Q: The target is small ribosomal subunit protein bS20 from Lentisphaerota: MPNTPSAKKRLRSDVRRRFINRAHKSRVKTSEQRLTTAIEAADADAAKAALVVCFAELDRAAKHGTIHKNKADRKKQRLSLRVNKLA

The starting binder is a nanobody: QVQLQESGGGLVQAGGSLRLSCTTSGFTDDDYDDSWFRQAPGEEREFVGEIDQDGLLTRYADSVKGRFTISRDNAKNTFYLQMNSLKTEDTAVYYCARWDMFGPPGDYEEDYDPWGQGTQVTVSS

Computed backbone of the complex, before any changes:
């Protein structure tokens, strides 16, 4: 069935995307660090602004194939829960 | 590098309960999800459920929803599978596995890295 050829092609594609991914991965991690800093400072306005940036970087990474869209959406949900726990 | 090790398997009567543990060691900067899989004799490995690194989100296969609960205690570097209302069809080797958020999409076994060695759960009628 289609899994065998797809697995081999997917592996080659995953390696290529990993090389591209270092820049996208760094942007995602940097935006999350800023969000974490805002949360630790209990600064809700800064946290909301940082969350918007996190979403943009996750969407960019998903659009470029750096992460699977479903995993980007799961991460967005997780980050929203962290912000919602402020106060 | 990250390592995973399961424990807590054994023999249990149908209708009973059992809790499995997966102890993690090593560290990664990458985001991850941790998962439980199981494999009955002659079958392919089957997804059981997953939990995110912070313990905020869980997801379960339909066959175990309402009976199994995944949780974690990051102070102990451990996540758990609480299995209630066990059935004979739950008999399998249970594995924990980690999925890197920036790695492959998780459609295949090789997309998870690392895996534990497995622990046997046997449910008798």
């Amino acid at each position: 069935m289609p899994n065998t050829p797809s697995a081999k092609k997917r592996l080659r594609s995953d390696v290529r995307r990993r090389f591209i991914n270092r820049a996208h991965k760094s942007r995602v991690k940097t935006s999350e660090q800023r969000l974490t800093t805002a949360i630790e400072a209990a600064d809700a306005d800064a946290a909301k602004a940082a969350l918007v940036v996190c979403f943009a970087e996750l969407d960019r990474a998903a659009k470029h194939g750096t992460i699977h869209k479903n995993k980007a959406d799961r991460k967005k949900q997780r980050l929203s829960l962290r912000v919602n726990k402020l106060a | 590098q990250v390592q995973l090790q399961e424990s807590g398997g054994g023999l249990v009567q149908a209708g009973g309960s059992l809790r499995l543990s997966c102890t993690t060691s090593g560290f990664t900067d990458d985001d991850y999800d941790d998962s439980w899989f199981r494999q009955a004799p002659g079958e392919e490995r089957e997804f059981v459920g997953e939990i995110d690194q912070d313990g905020l989100l869980t997801r379960y296969a339909d066959s175990v929803k309402g009976r199994f609960t995944i949780s974690r205690d990051n102070a102990k570097n451990t996540f758990y599978l609480q299995m209630n209302s066990l059935k004979t069809e739950d008999t399998a080797v249970y594995y924990c596995a980690r999925w890197d958020m920036f790695g492959p999409p998780g459609d295949y076994e090789e997309d998870y890295d690392p895996w534990g060695q497995g622990t046997q759960v046997t449910v008798s009628s």

Where is the site?

A: It spans helical stretches rich in lysine and arginine, plus the target loop from Gly65 to His68. Numbering is sequential along each chain, without an antibody scheme. Every structure, gain, loss and neutral effect here is computed, not measured. Each candidate changes the reference, the best binder so far, and is compared with it.

Q: Binder Trp99 touches target Lys71, and Phe102 touches target Lys25, Val28 and Ile67. Would I regret ordering tryptophan 99 to lysine with phenylalanine 102 to tryptophan, both in CDR3?

A: No, predicted binding improves, making this the reference. The pose shifts, and Lys99 has no steady partner. Trp102 keeps the old contacts and adds target His24, Leu58, Ala61, Thr66 and a backbone hydrogen bond to Asn21. Its larger ring may fill this patch better, though neither change is isolated.

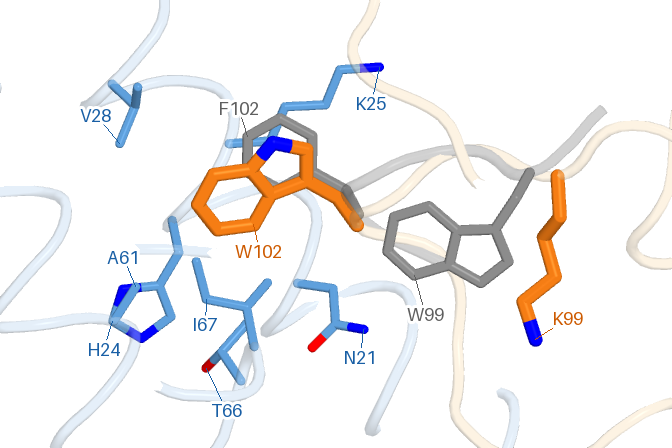
Phenylalanine 102 to tryptophan and tryptophan 99 to lysine, old side chains gray and new orange, with target Lys25, Val28 and Ile67 in blue. Only one of the repeated predictions is pictured each time, with dashes for its possible hydrogen bonds; the description keeps to bonds found in a majority of the models.

Q: Binder Gln53 hydrogen-bonds to target Arg78, while Met101 and Pro105 touch target Lys71 and Arg17 respectively. Glutamine 53 to lysine, methionine 101 to phenylalanine, proline 105 to leucine: keep or toss?

A: Keep; modelled binding improves greatly, and this becomes the reference. In another shifted pose, Phe101 meets target Ile67, Lys71 and Lys75, Leu105 meets target His68 and Lys71, and Lys53 only grazes Arg78. Broader hydrophobic packing plausibly drives the joint gain.

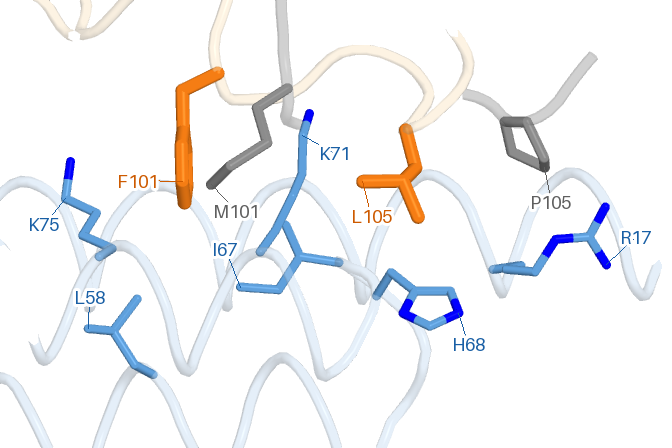
Methionine 101 to phenylalanine and proline 105 to leucine, with target Ile67, His68 and Lys71.

Q: Binder Asp33 and Glu50 both form salt bridges with target Arg74. What do aspartate 33 to alanine and glutamate 50 to aspartate do to affinity?

A: Nothing meaningful; predicted affinity holds steady, and the reference stays. Ala33 loses its bridge, but Asp50 keeps one and binder Asp52 gains one to Arg74, perhaps compensating.

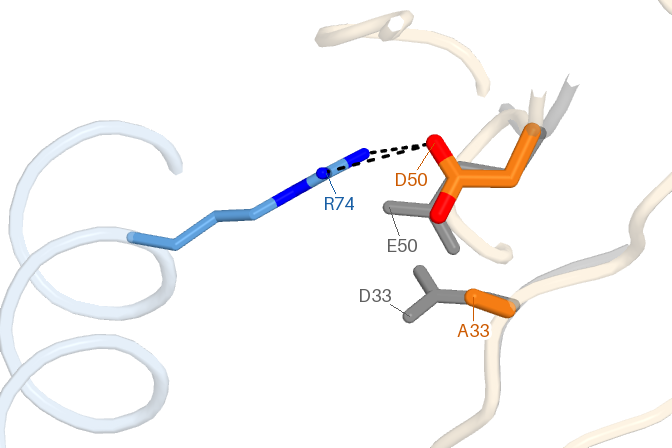
Glutamate 50 to aspartate and aspartate 33 to alanine, with target Arg74.

Q: Binder Phe101 and Leu105 together cover target Ile67, His68, Lys71 and Lys75. Characterise the outcome of phenylalanine 101 to glutamate with leucine 105 to isoleucine.

A: Impaired binding is predicted. Glu101 bridges to target Lys75 and Arg78 but loses Ile67, while Ile105 touches target His68 and Asn70. Charge pairing apparently fails to replace the ring's packing.

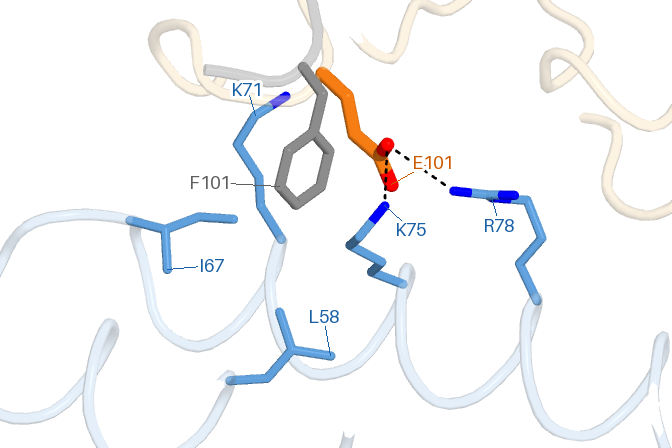
Phenylalanine 101 to glutamate, with target Ile67, Lys75 and Arg78.

Q: Unlike those two binder residues, Tyr108 has no steady target contact. Would I regret phenylalanine 101 to methionine, leucine 105 to proline and tyrosine 108 to glycine?

A: Probably; computed binding gets much worse. Met101 loses target Ile67 and the backbone hydrogen bond to Lys71, and Pro105 retains only target His68. Thinner packing may be responsible, and glycine could also loosen CDR3.

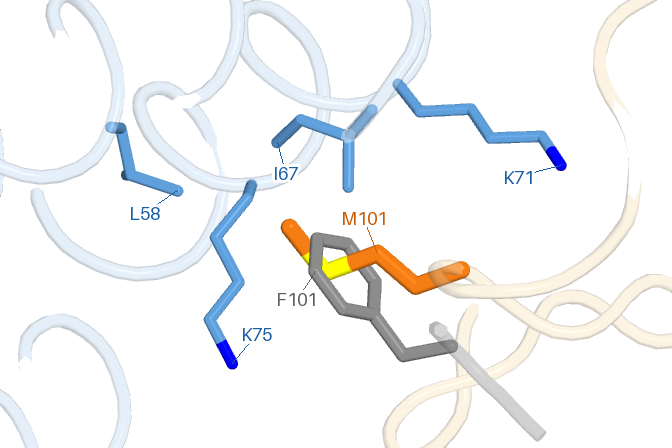
Phenylalanine 101 to methionine, with target Ile67, Lys71 and Lys75.

Q: Binder Lys53 grazes target Arg78, and Trp102 now rests on target Lys25, Val28, Thr66 and Ile67. Lysine 53 to aspartate, tryptophan 102 to asparagine: keep or toss?

A: Toss; predicted binding worsens sharply. No reliable pose emerges, but small, polar asparagine probably cannot cover the same surface.

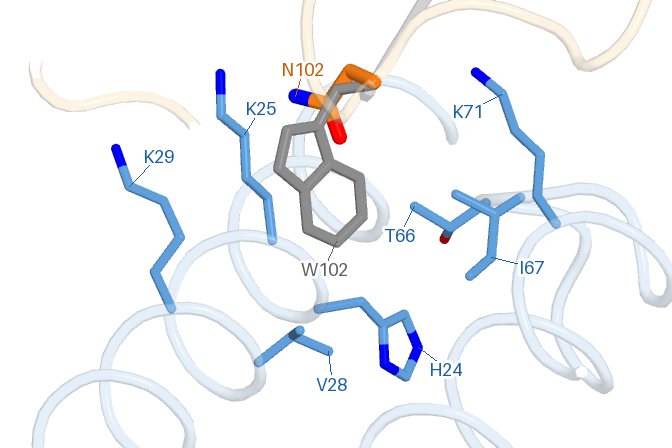
Tryptophan 102 to asparagine, overlaid on the earlier pose, with target Val28 and Ile67.

Q: Binder Leu56 touches target Arg78 and Leu81, and Gly103, beside Trp102, has a backbone hydrogen bond to target Lys71. What do leucine 56 to tyrosine, tryptophan 102 to leucine and glycine 103 to alanine do to affinity?

A: They lower predicted affinity greatly, leaving the binder's placement uncertain. Hydrophobicity alone may not suffice at 102, although any of the three could be responsible.

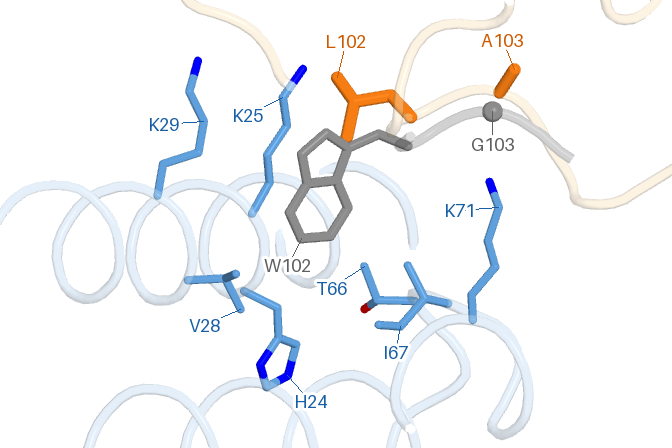
Tryptophan 102 to leucine and glycine 103 to alanine, overlaid on the earlier pose, with target Val28 and Lys71.

Q: Binder Asp54 bridges to target Arg78 and Arg82, Leu57 lies against target Arg74, Gln77 and Arg78, and Gly103 has that backbone bond. Characterise aspartate 54 to glutamate, leucine 57 to isoleucine and glycine 103 to tyrosine.

A: Modelled binding is impaired. Ile57 touches target Gln77, Arg78 and Leu81, and Tyr103 keeps the bond. Glu54 loses both bridges, suggesting that an acid's length matters as well as its charge.

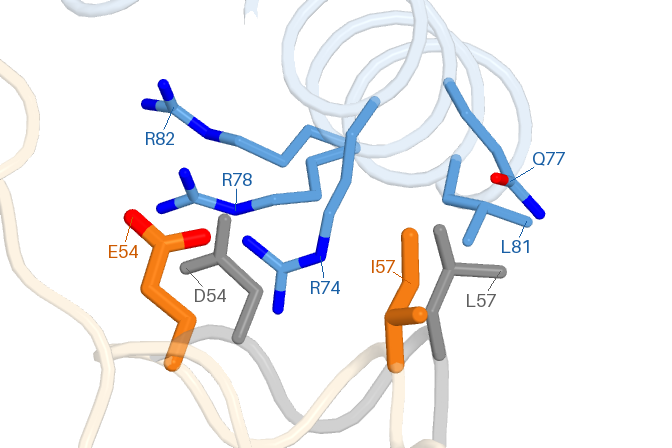
Leucine 57 to isoleucine and aspartate 54 to glutamate, with target Arg78, Leu81 and Arg82.

Q: Binder Asp33 and Leu57 both contact target Arg74, and Leu105 touches target His68 and Lys71. Would I regret aspartate 33 to alanine, leucine 57 to valine and leucine 105 to proline?

A: Probably; expected binding is far worse. Ala33 and Pro105 lack steady contacts, and Val57 keeps only target Gln77 and Arg78. The smaller side chains seem to give up too much contact.

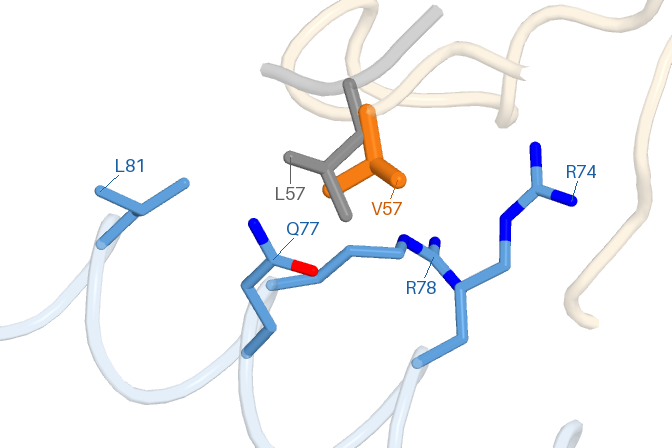
Leucine 57 to valine, with target Arg74, Gln77 and Arg78.

Q: Binder Trp102 covers the target's Val28 and Ile67 patch, and Gly103 bonds to target Lys71. Tryptophan 102 to aspartate, glycine 103 to aspartate: keep or toss?

A: Toss; computed binding falls steeply. Asp102 merely brushes target Lys25 and Lys71, Asp103 finds no steady partner, and binder Phe101 loses Ile67. Despite the surrounding lysines, this patch appears to prefer nonpolar bulk.

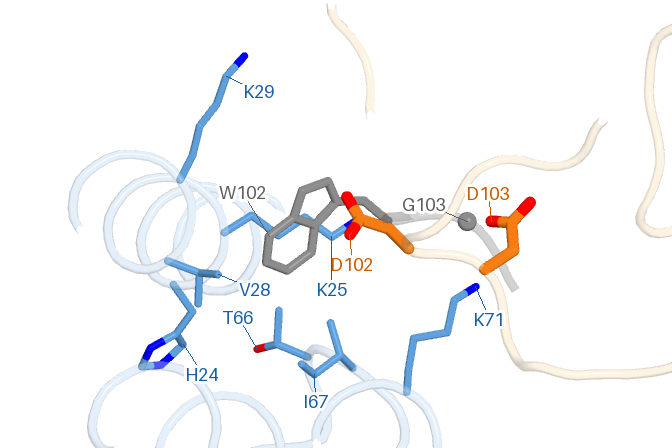
Tryptophan 102 to aspartate and glycine 103 to aspartate, with target Lys25, Ile67 and Lys71.

Q: Binder Asp33 and Glu50 pair with target Arg74, while Glu109 has no steady contact. What do aspartate 33 to alanine, glutamate 50 to aspartate and glutamate 109 to leucine do to affinity?

A: They raise predicted affinity, giving a new reference. Binder Asp50 and Asp52 pair with Arg74. The first two changes were neutral together, which points to Leu109, at least in their company. It makes no steady target contact, so the contacts don't explain why.

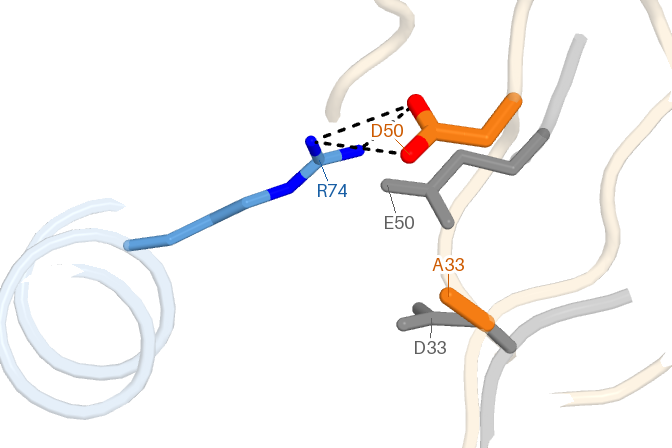
Glutamate 50 to aspartate and aspartate 33 to alanine, with target Arg74.

Q: Binder Asp50 pairs with target Arg74, Leu105 now touches target Ile67 and His68, and Tyr108 has no steady partner. Characterise aspartate 50 to glutamate, leucine 105 to proline and tyrosine 108 to glycine.

A: Severely impaired binding is predicted, with no dependable pose. Glutamate served at 50 in earlier references, so lost packing or an altered CDR3 shape seems the likelier cause.

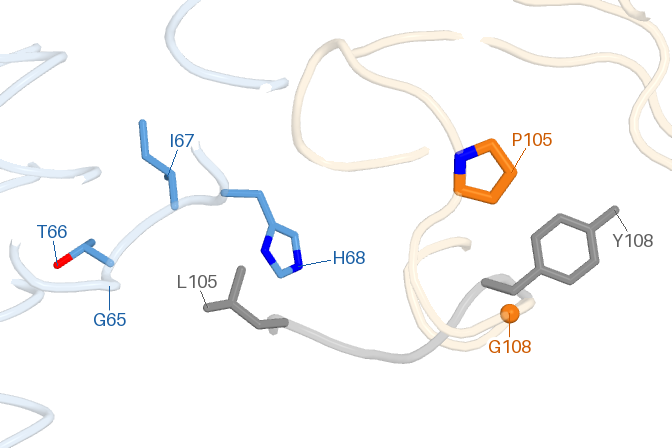
Leucine 105 to proline and tyrosine 108 to glycine, overlaid on the earlier pose, with target Ile67 and His68.

Q: Binder Asp30 bridges to target Lys25 and Lys29, Leu57 now touches target Gln77, Arg78 and Leu81, and Trp102 holds its patch. Would I regret aspartate 30 to asparagine, leucine 57 to tyrosine and tryptophan 102 to glutamate?

A: Probably; modelled binding is much worse, and the pose is unresolved. Losing tryptophan is again a suspect, alongside the missing charge at 30 and added bulk at 57.

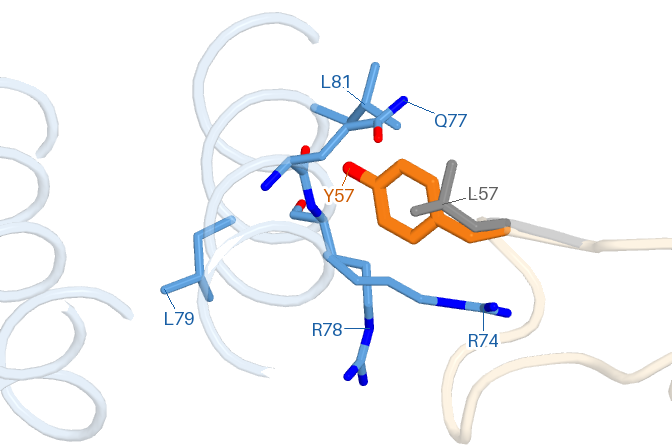
Leucine 57 to tyrosine, overlaid on the earlier pose, with target Gln77, Arg78 and Leu81.

Q: Binder Leu57 has those same contacts, and Gly103 now only skims target Lys71. Leucine 57 to methionine, glycine 103 to leucine: keep or toss?

A: Toss; predicted binding worsens. Met57 trades target Leu81 for Arg74. Leu103 makes a backbone hydrogen bond to Lys71, but binder Asp100 loses its own, and Phe101 loses target Leu58. A side chain at 103 may disturb its neighbours.

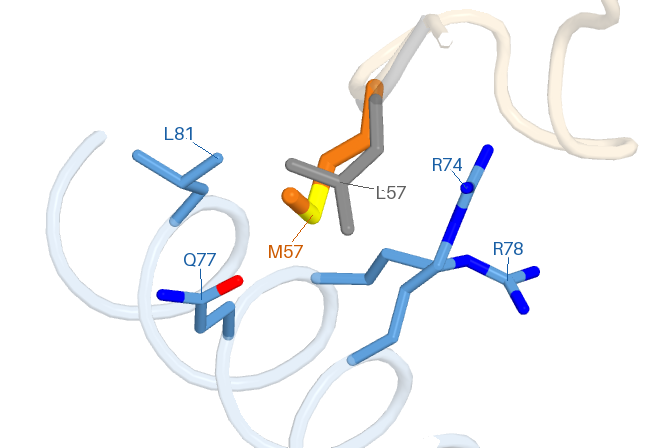
Leucine 57 to methionine, the old binder overlaid on the new pose, with target Arg74 and Leu81.

Q: With binder Asp50 on target Arg74 and Trp102 on its patch, what do aspartate 50 to glutamate and tryptophan 102 to aspartate do to affinity?

A: They lower computed affinity sharply, and no trustworthy pose remains. Since Glu50 was tolerated earlier, losing the ring probably matters most.

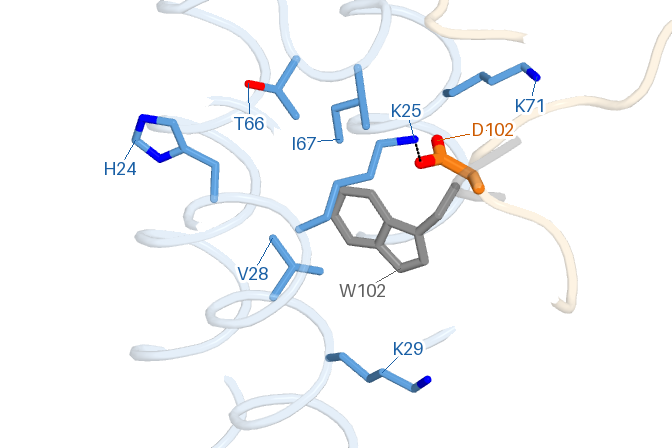
Tryptophan 102 to aspartate, with target Lys25, Val28 and Ile67.

Q: Binder Asp30 pairs with target Lys25 and Lys29, Leu57 reaches target Leu81, and Phe101 touches target Leu58, Ile67, Lys71 and Lys75. Characterise aspartate 30 to tyrosine, leucine 57 to valine and phenylalanine 101 to tyrosine.

A: Predicted binding is heavily impaired, without a credible pose. Lost salt bridges, shorter reach at 57 or a hydroxyl in nonpolar surroundings at 101 could each contribute.

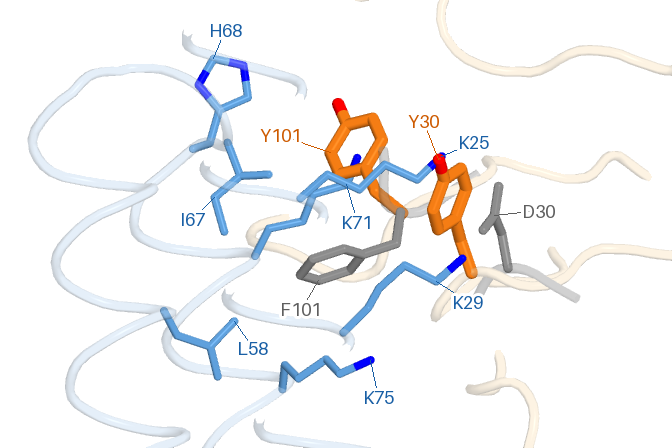
Phenylalanine 101 to tyrosine and aspartate 30 to tyrosine, overlaid on the earlier pose, with target Lys29, Leu58 and Ile67.

Q: Binder Phe101 and Trp102 share target Ile67, while Gly103 skims target Lys71. Would I regret phenylalanine 101 to lysine, tryptophan 102 to tyrosine and glycine 103 to glutamine?

A: Probably; expected binding is far weaker, and the pose is too uncertain to read. Lysine would bring positive charge among target lysines, and tyrosine offers less surface than tryptophan.

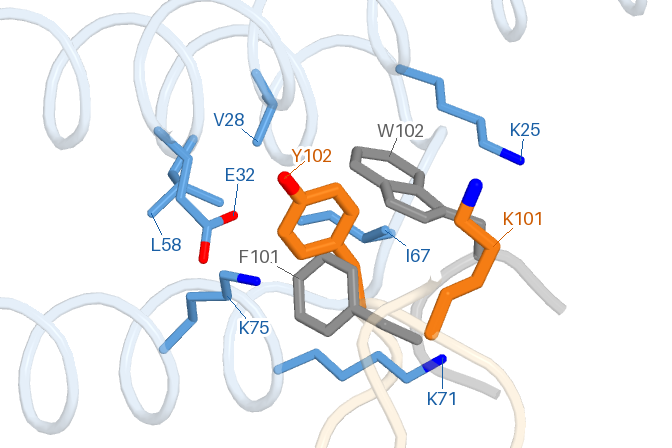
Tryptophan 102 to tyrosine and phenylalanine 101 to lysine, overlaid on the earlier pose, with target Ile67, Lys71 and Lys75.

Q: Which design is best overall?

A: The reference carrying Ala33, Asp50, Lys53, Lys99, Phe101, Trp102, Leu105 and Leu109. It has a confidently modelled interface and far better predicted binding than the start: QVQLQESGGGLVQAGGSLRLSCTTSGFTDDDYADSWFRQAPGEEREFVGDIDKDGLLTRYADSVKGRFTISRDNAKNTFYLQMNSLKTEDTAVYYCARKDFWGPLGDYLEDYDPWGQGTQVTVSS

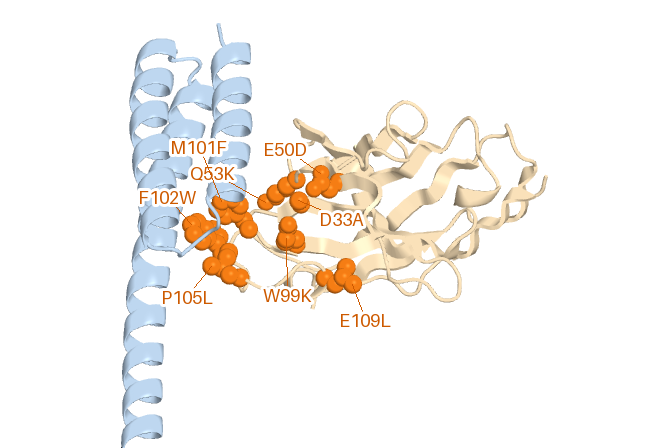
The final complex, target pale blue and binder pale orange, with side chains that differ from the start as orange spheres.

Q: What does this target want from a binder?

A: The predictions favor a hydrophobic CDR3 cluster around target Ile67: phenylalanine at 101, tryptophan at 102 and leucine at 105, with glycine kept at 103. In CDR2, they favor Leu56 and Leu57 against target Arg78 and Leu81. Aspartates complement the basic helices, with binder Asp30 meeting target Lys25 and Lys29, and binder Asp31, Asp50, Asp52 and Asp54 sharing target Arg74, Lys75 and Arg78.

They disfavor candidates that replace either ring, put proline at 105, enlarge 103 or swap Leu57, though these changes always come with others. Even on so positive a target, acids appear to belong around the hydrophobic cluster and not within it.